# Antibody Fv variants against a Boletus edulis ribonuclease H1 N-terminal domain-containing protein

Target, from Boletus edulis BED1 (possibly a single domain; residues unprefixed): MPVVTAPPVPTLLDSPVTTVKVNGQTIYRKTYKGTDFDVPKEDSEGPFYVITKGYRIGIIDNWGVASDAVTGVSGAVFCKVDTMEAALAKMLRAIDSKAAKVLEKK

Starting Fv (H: heavy, L: light, each numbered sequentially): VH: QVQLQQPGADLVRPGVSVKLSCKASGYNFTYYKINWVKQRPGQGLEWIGMISPDNGKTRLSQKFKDKATLTVDKSSSTAYMQLSSPTSEDSAVYYCARKRLFIPQLVYWGQGTLVTVSA VL: DIVLTQSPASLTVSLGQRATISCRASKSLRSNSNINLEWYQQKPGQPPKLLIYRASNLLSGIPARFSGSGSRTDFTLTINPVEADDVATYYCQQYLKKLITFGGGTKLEIK

Backbone model:
């Protein structure tokens, strides 16, 4: 699909969001090139933690939840960004470069 | 395909509350807020407020806090706006609209319901 | 509350010429690196249609003759060249602190 005047991120913003319940908690997910990743609620104002390697991958807007995805994990990769657009760009770039990976607990 | 379906018209007597509907399809209803917008004939757009279908929480503009009540029915993917104590000032087209993900752009609009409050 | 003041209220231009529509905000619309100002087109009997988001970004599928500019409080929608299909009312919109406000609208007509 050609990019007209806007970055690819706006096109991904229109793609489906699915809802998953895990241990009574609602988790929202999107899929890009076959890879599922977490997204925060629709009106999140951050902070945004982008986890590209961890027990969960995606964009999480709560440090307590984000830390659970990376704590006790060798090789975890994550960062904090200021905007959802930047978070999506980082997540999509990690998926494109095949650097995104769900890590297993030992 | 995202769609917001609204009835075309509603004739209302003064003082008798009316409940407008907006049936959503083609997307995850509980994830996206539904916004309501008023437009009187020949006038501009006025934002009424929005509702989160997931938890029922609302945010209303100050002008409409005592006029409009927003609700949802998750099982039917339908959002509602109730107008209390209608007067001729409430005669208008009422739109429901949905934002794009994470950006407050109203991209998906219903066709609007024309409410006429009879004299 | 943030007030958006559009000018002019009505604008008549010839086909092929430039139309310029102004929107002024009562407070800065800049929040960190974001400018939350949108432009909508509304034709009679239709709901509004998004043209421009974040002041200057053209939505996919909107003709390149539409453009937006501005910063903080002063914003402009430009249509160049104006075509017959552009007869409509144009609204600016802001979103700051989870509140939405629309401008009063600018009606574009062609001579």

All structures and outcomes here are computed rather than measured, and real binding may differ.

## CDR-H3 and the P40–E42 loop

With H:L101A/H:F102Y, predicted affinity rises, and this variant becomes the incumbent. H:Y102 keeps the phenylalanine's contacts with P40, K41, E42 and M84, reaches L13, and hydrogen-bonds to the backbones of P40 and E42. The smaller H:A101 gives up K30 but stays against E42. An exposed backbone plausibly suits a ring with a hydroxyl, though either substitution could be responsible.

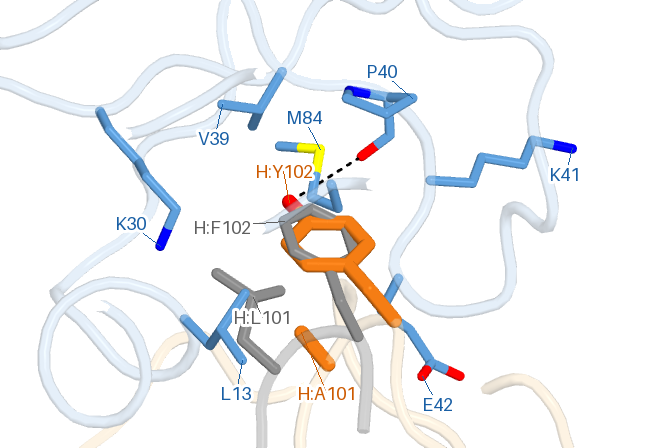
H:L101A/H:F102Y near K30, P40, E42 and M84, with old side chains gray, new ones orange and target residues blue. Here and below, any dashes link polar atoms that lie close in one sampled model; the discussion ignores those that don't recur across predictions.

H:Y102R/H:Y108H ranks worse. Arginine finds F48 and the backbones of E42 and S44, but abandons L13, P40 and K41. H:H108 loses the tyrosine's hydrogen bond to D14, so both positions surrender something.

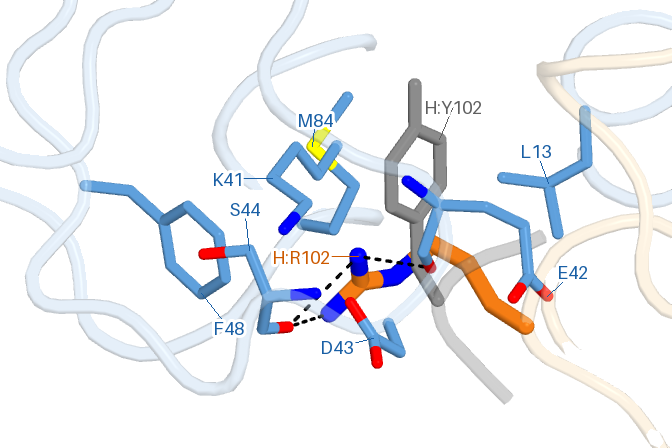
H:Y102R near E42, S44, F48 and M84.

Predicted affinity also falls with H:A101G/H:Y102P. Proline retains L13 and M84 but lets go of P40–E42, having neither a hydroxyl nor a backbone NH to donate. Glycine only grazes L13 and E42. Touching the hydrophobic residues alone appears insufficient.

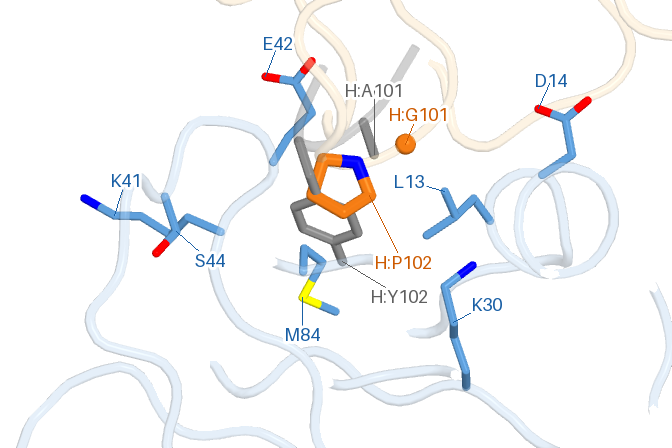
H:A101G/H:Y102P near L13, E42 and M84.

## CDR-H1 and the surface from D14 to E42

H:T30I/H:Y31K ranks worse. H:Y31 lies against V17, Y28, K41 and E42 and hydrogen-bonds to the loop backbone, whereas lysine only brushes this surface. H:I30 finds no steady partner, the pose shifts, and H:N28 loses its bonds to V17 and T19. Removing the ring is the likelier cause.

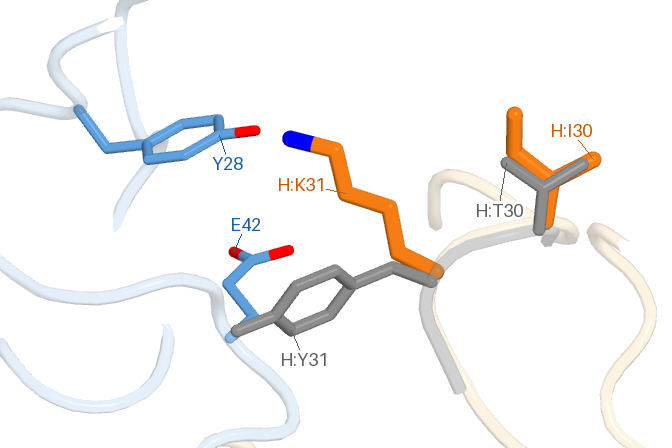
H:T30I/H:Y31K near Y28 and E42, with the old binder superimposed on the new pose.

For H:Y32L/H:Y102M, predicted affinity falls sharply. Both tyrosines that touch E42 from these positions are replaced at once. The binder cannot be placed reliably, so there are no new contacts to interpret.

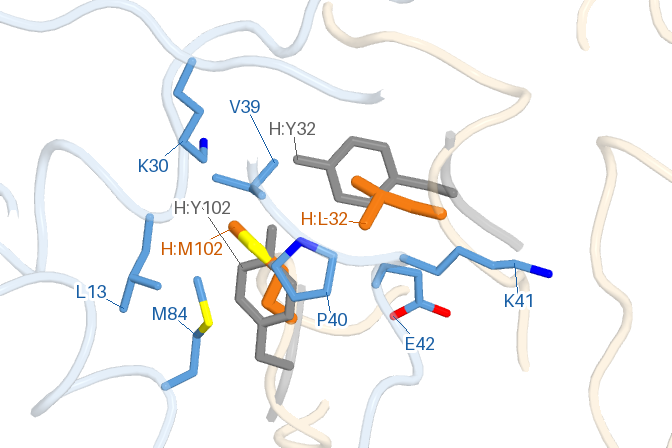
H:Y32L/H:Y102M with L13, P40, E42 and M84.

H:Y31M/H:R100K ranks about level and is not kept. Methionine preserves contact with Y28, K41 and E42 without the tyrosine's hydrogen bonds, while H:K100 trades packing against L13 and D14 for a salt bridge to D14. The pose shifts, and H:D54 pairs with K41. A long, uncharged side chain seems tolerable at H:31, perhaps helped by these new bridges.

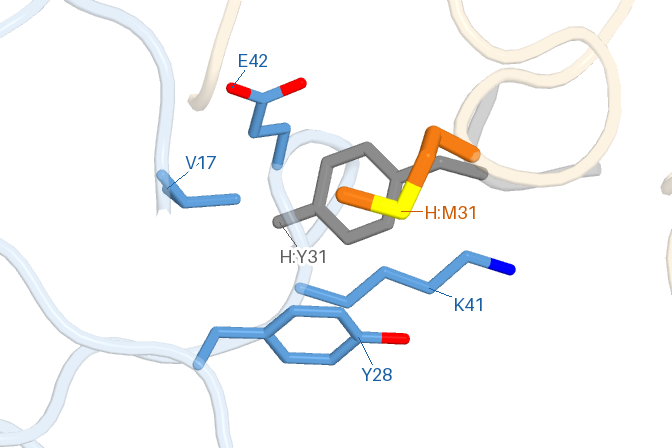
H:Y31M near V17, Y28, K41 and E42, with the old binder superimposed on the new pose.

H:N28L/H:I103L ranks better and takes over as the incumbent. H:L28 exchanges hydrogen bonds to T19 and the V17 backbone for packing against V17 and Y28, a natural match for leucine. H:L103 touches L13 more lightly than isoleucine does, and H:Y102 loses its bond to P40. The contacts therefore point to H:28, without isolating it.

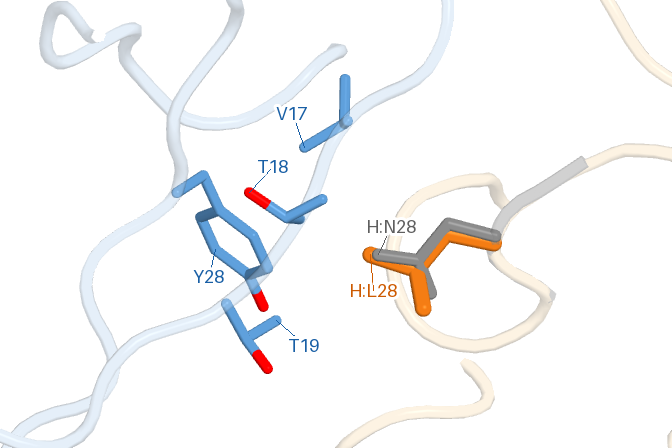
H:N28L near V17, T19 and Y28.

Predicted affinity falls with H:Y31E/H:L103I. The restored isoleucine rests against L13 and E85, but glutamate makes only glancing contact where the tyrosine was seated. In the shifted pose, the H:R98–D14 and H:K99–E42 salt bridges break, and H:K99 turns to D43. A carboxylate is probably a poor fit for this partly hydrophobic site beside E42.

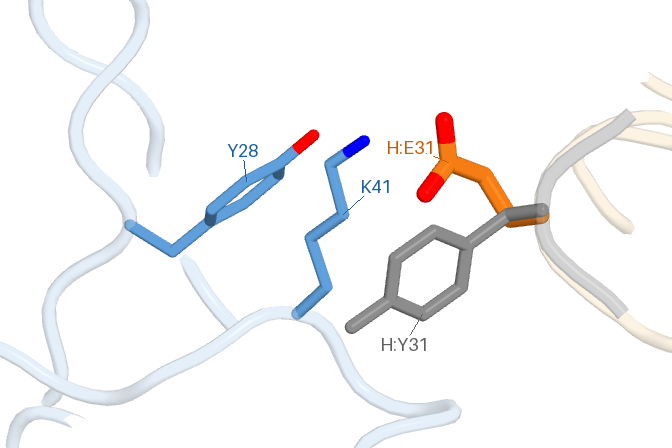
H:Y31E near Y28 and K41, with the old binder superimposed on the new pose.

H:T30V/H:Y32F leaves predicted affinity essentially unchanged, and the incumbent stays. Valine skims Y28 just as threonine does. H:F32 keeps the ring against E42 but cannot hydrogen-bond to D14, which suggests that the hydroxyl is dispensable.

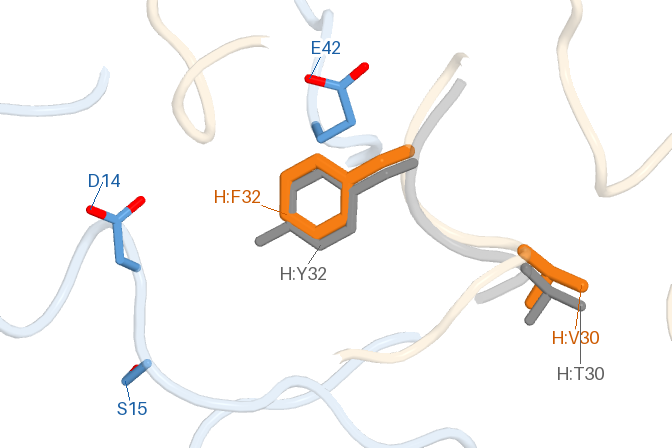
H:T30V/H:Y32F near D14 and E42.

H:Y32E/H:R100N ranks far worse. H:E32 still touches E42, but replaces a hydrogen bond to D14 with a negative charge close to both acids. H:N100 removes a nearby positive charge, although the arginine's contacts are only light. Electrostatic repulsion is the likely explanation.

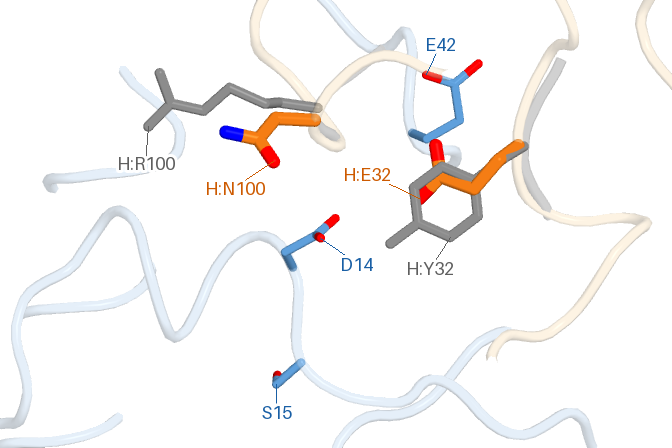
H:Y32E/H:R100N near D14 and E42.

## CDR-H3 and D14

Predicted affinity drops steeply with H:A101V/H:Y108E. Valine leans on E42 and loses the backbone hydrogen bond that H:A101 makes to D14. H:E108 also loses its predecessor's bond to D14, and a new H:R100 salt bridge to that residue does not compensate. Either branching at H:101 or the added acid could be costly.

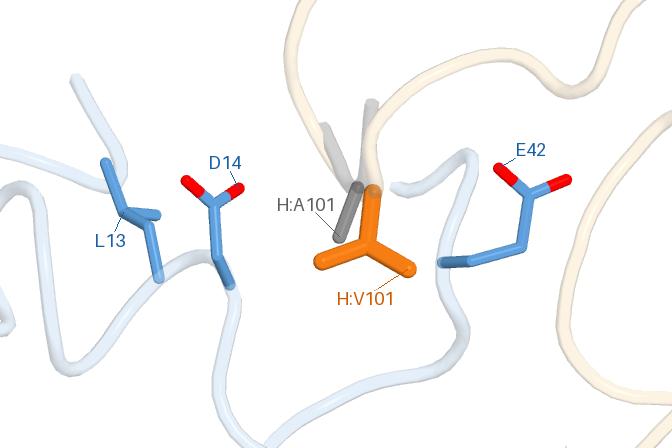
H:A101V near L13, D14 and E42.

H:R98Y/H:A101Y likewise ranks far worse. H:Y98 forfeits the salt bridge to D14, and the bulky H:Y101 engages E42 instead of D14. The pose shifts, breaking the H:K99–E42 bridge and bringing H:R100 near the like-charged K30. Weakening the hold on both acids probably explains the fall.

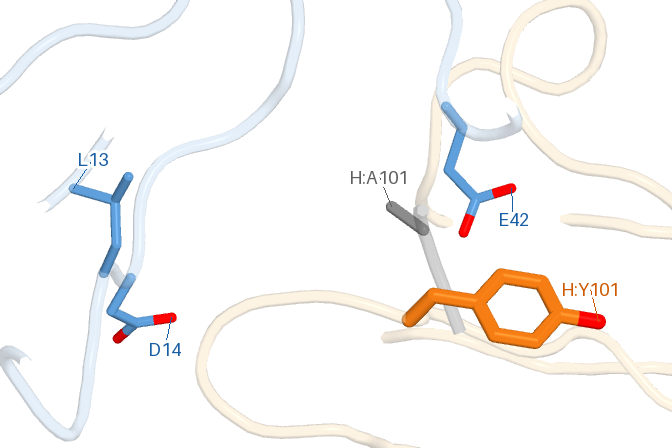
H:A101Y near L13, D14 and E42.

## CDR-L3, CDR-H1 and the K41–E45 stretch

L:Y95L/L:K98Y ranks about the same and is set aside. L:L95 loses a faint contact with E45, and L:Y98 lies against D43 in place of a salt bridge. That charge pair appears replaceable.

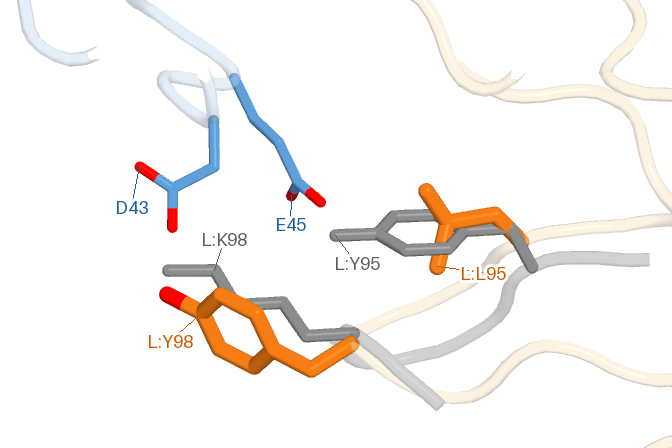
L:Y95L/L:K98Y near D43 and E45.

With H:Y31D/H:A101S, predicted affinity falls. Aspartate loses the tyrosine's packing and sits near the like-charged E42, while serine hydrogen-bonds to E42 rather than D14. The pose moves and both the H:R98 and H:K99 bridges break, echoing the glutamate variant at H:31.

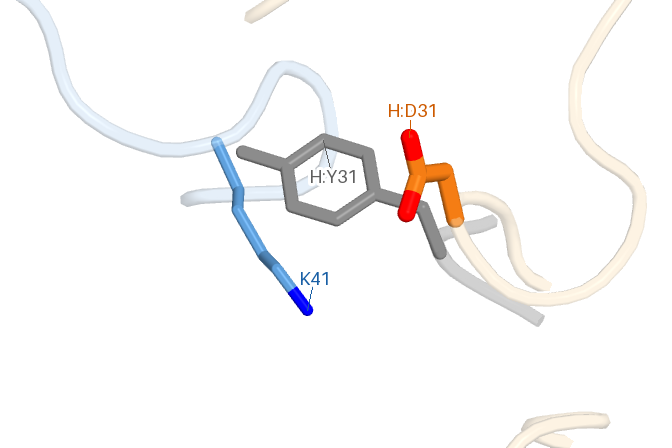
H:Y31D near K41, with the old binder superimposed on the new pose.

H:T30Y/H:Y31V ranks worse too. H:Y30 makes no lasting contact, and H:V31 reaches only K41. H:L28 leaves V17 and H:R98 leaves D14. Hydrophobicity alone seems inadequate at H:31, where valine is probably too short to span the site.

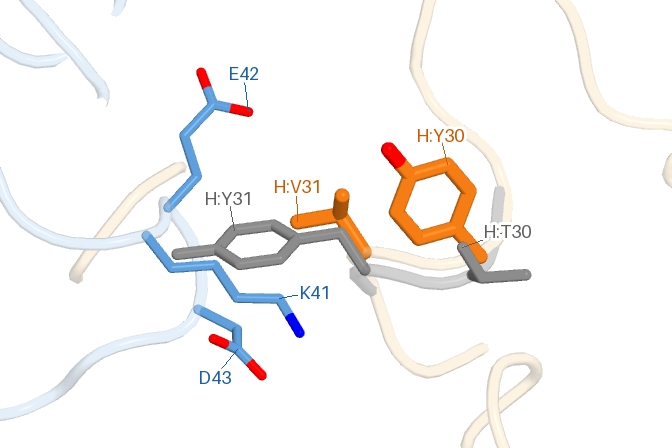
H:T30Y/H:Y31V near K41, E42 and D43, with the old binder superimposed on the new pose.

Predicted affinity rises with H:T30I/H:K33N, making it the incumbent. H:I30 now rests against Y28. H:N33 gives up the salt bridge to D43 but hydrogen-bonds to K41 and D43, and through its backbone to E42. An amide both donates and accepts, which may suit this mixed-charge loop. H:Y102 also regains its bond to P40. The earlier H:T30I variant lacked H:Y31 and H:L28, so it cannot tell us how to divide the credit here.

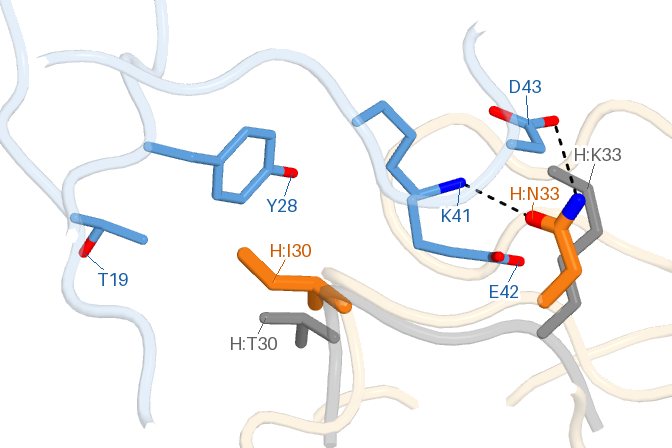
H:T30I/H:K33N near Y28, K41, E42 and D43.

## Contacts around P10 and T83

H:R100Y/L:S33G produces no clear change in predicted affinity and is not retained. Tyrosine settles against P10 and D14, where arginine only skims D14 and E42. Glycine drops a faint contact with T83. The added packing brings no evident net benefit.

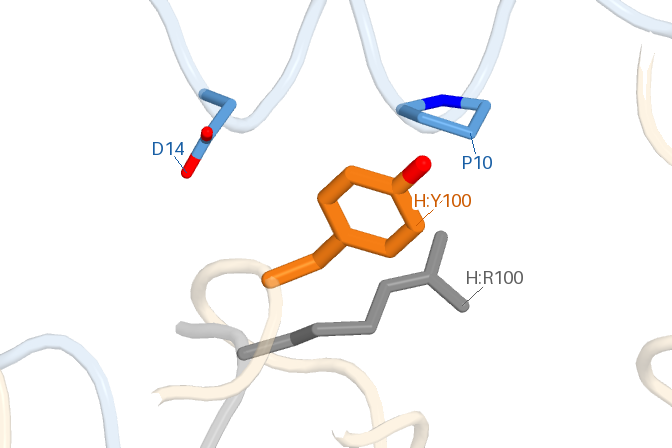
H:R100Y near P10 and D14.

H:P53G/L:N34F also ranks level, leaving the incumbent in place. Neither residue at H:53 holds a steady target contact, while L:F34 lies more fully against T83 than asparagine does. New hydrogen bonds appear elsewhere as H:Y31 loses packing against P40, and the contacts do not show why the result is neutral.

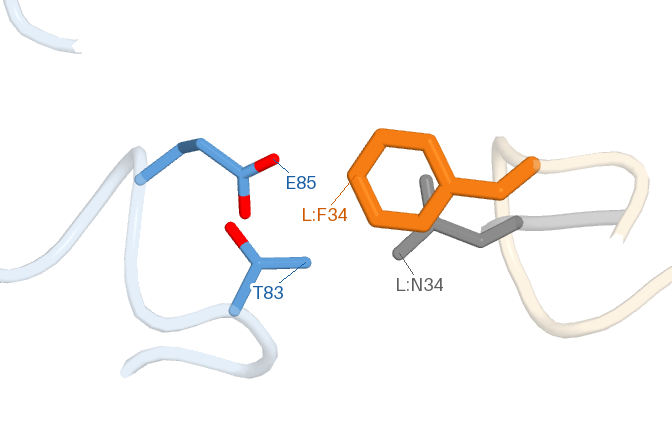
L:N34F near T83 and E85.

## What the target wants

The best design carries H:N28L/H:T30I/H:K33N/H:L101A/H:F102Y/H:I103L. It ranks far better than the start, and its interface is predicted with confidence.

Final sequence: VH: QVQLQQPGADLVRPGVSVKLSCKASGYLFIYYNINWVKQRPGQGLEWIGMISPDNGKTRLSQKFKDKATLTVDKSSSTAYMQLSSPTSEDSAVYYCARKRAYLPQLVYWGQGTLVTVSA VL: DIVLTQSPASLTVSLGQRATISCRASKSLRSNSNINLEWYQQKPGQPPKLLIYRASNLLSGIPARFSGSGSRTDFTLTINPVEADDVATYYCQQYLKKLITFGGGTKLEIK

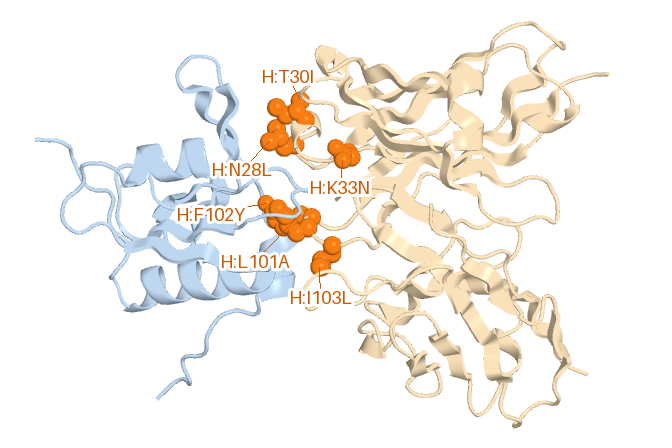
The final complex, with the target pale blue, the binder pale orange and side chains that differ from the start as orange spheres.

The predictions favor a heavy-chain grip on the P40–D43 loop. Tyrosines at H:31 and H:102 combine broad packing with hydrogen bonds to its backbone, and only a variant with methionine at H:31 holds level when either is replaced. H:32 appears to need an aromatic ring against E42, and asparagine suits H:33 between K41 and D43. Beside this loop, aliphatic residues at H:28 and H:30 cover the V17 and Y28 patch.

The predictions also favor keeping H:R98 paired with D14 and H:K99 with E42, along with alanine at H:101 and tyrosine at H:108. The tested changes in the light chain make little difference, and H:100 tolerates lysine or tyrosine. Since every variant pairs two substitutions, these single-position preferences remain inferences.

The changes to avoid, on these predictions, are acids near D14 and E42, charged or short side chains at H:31, bulk at H:101, and loss of the ring at H:32 or H:102.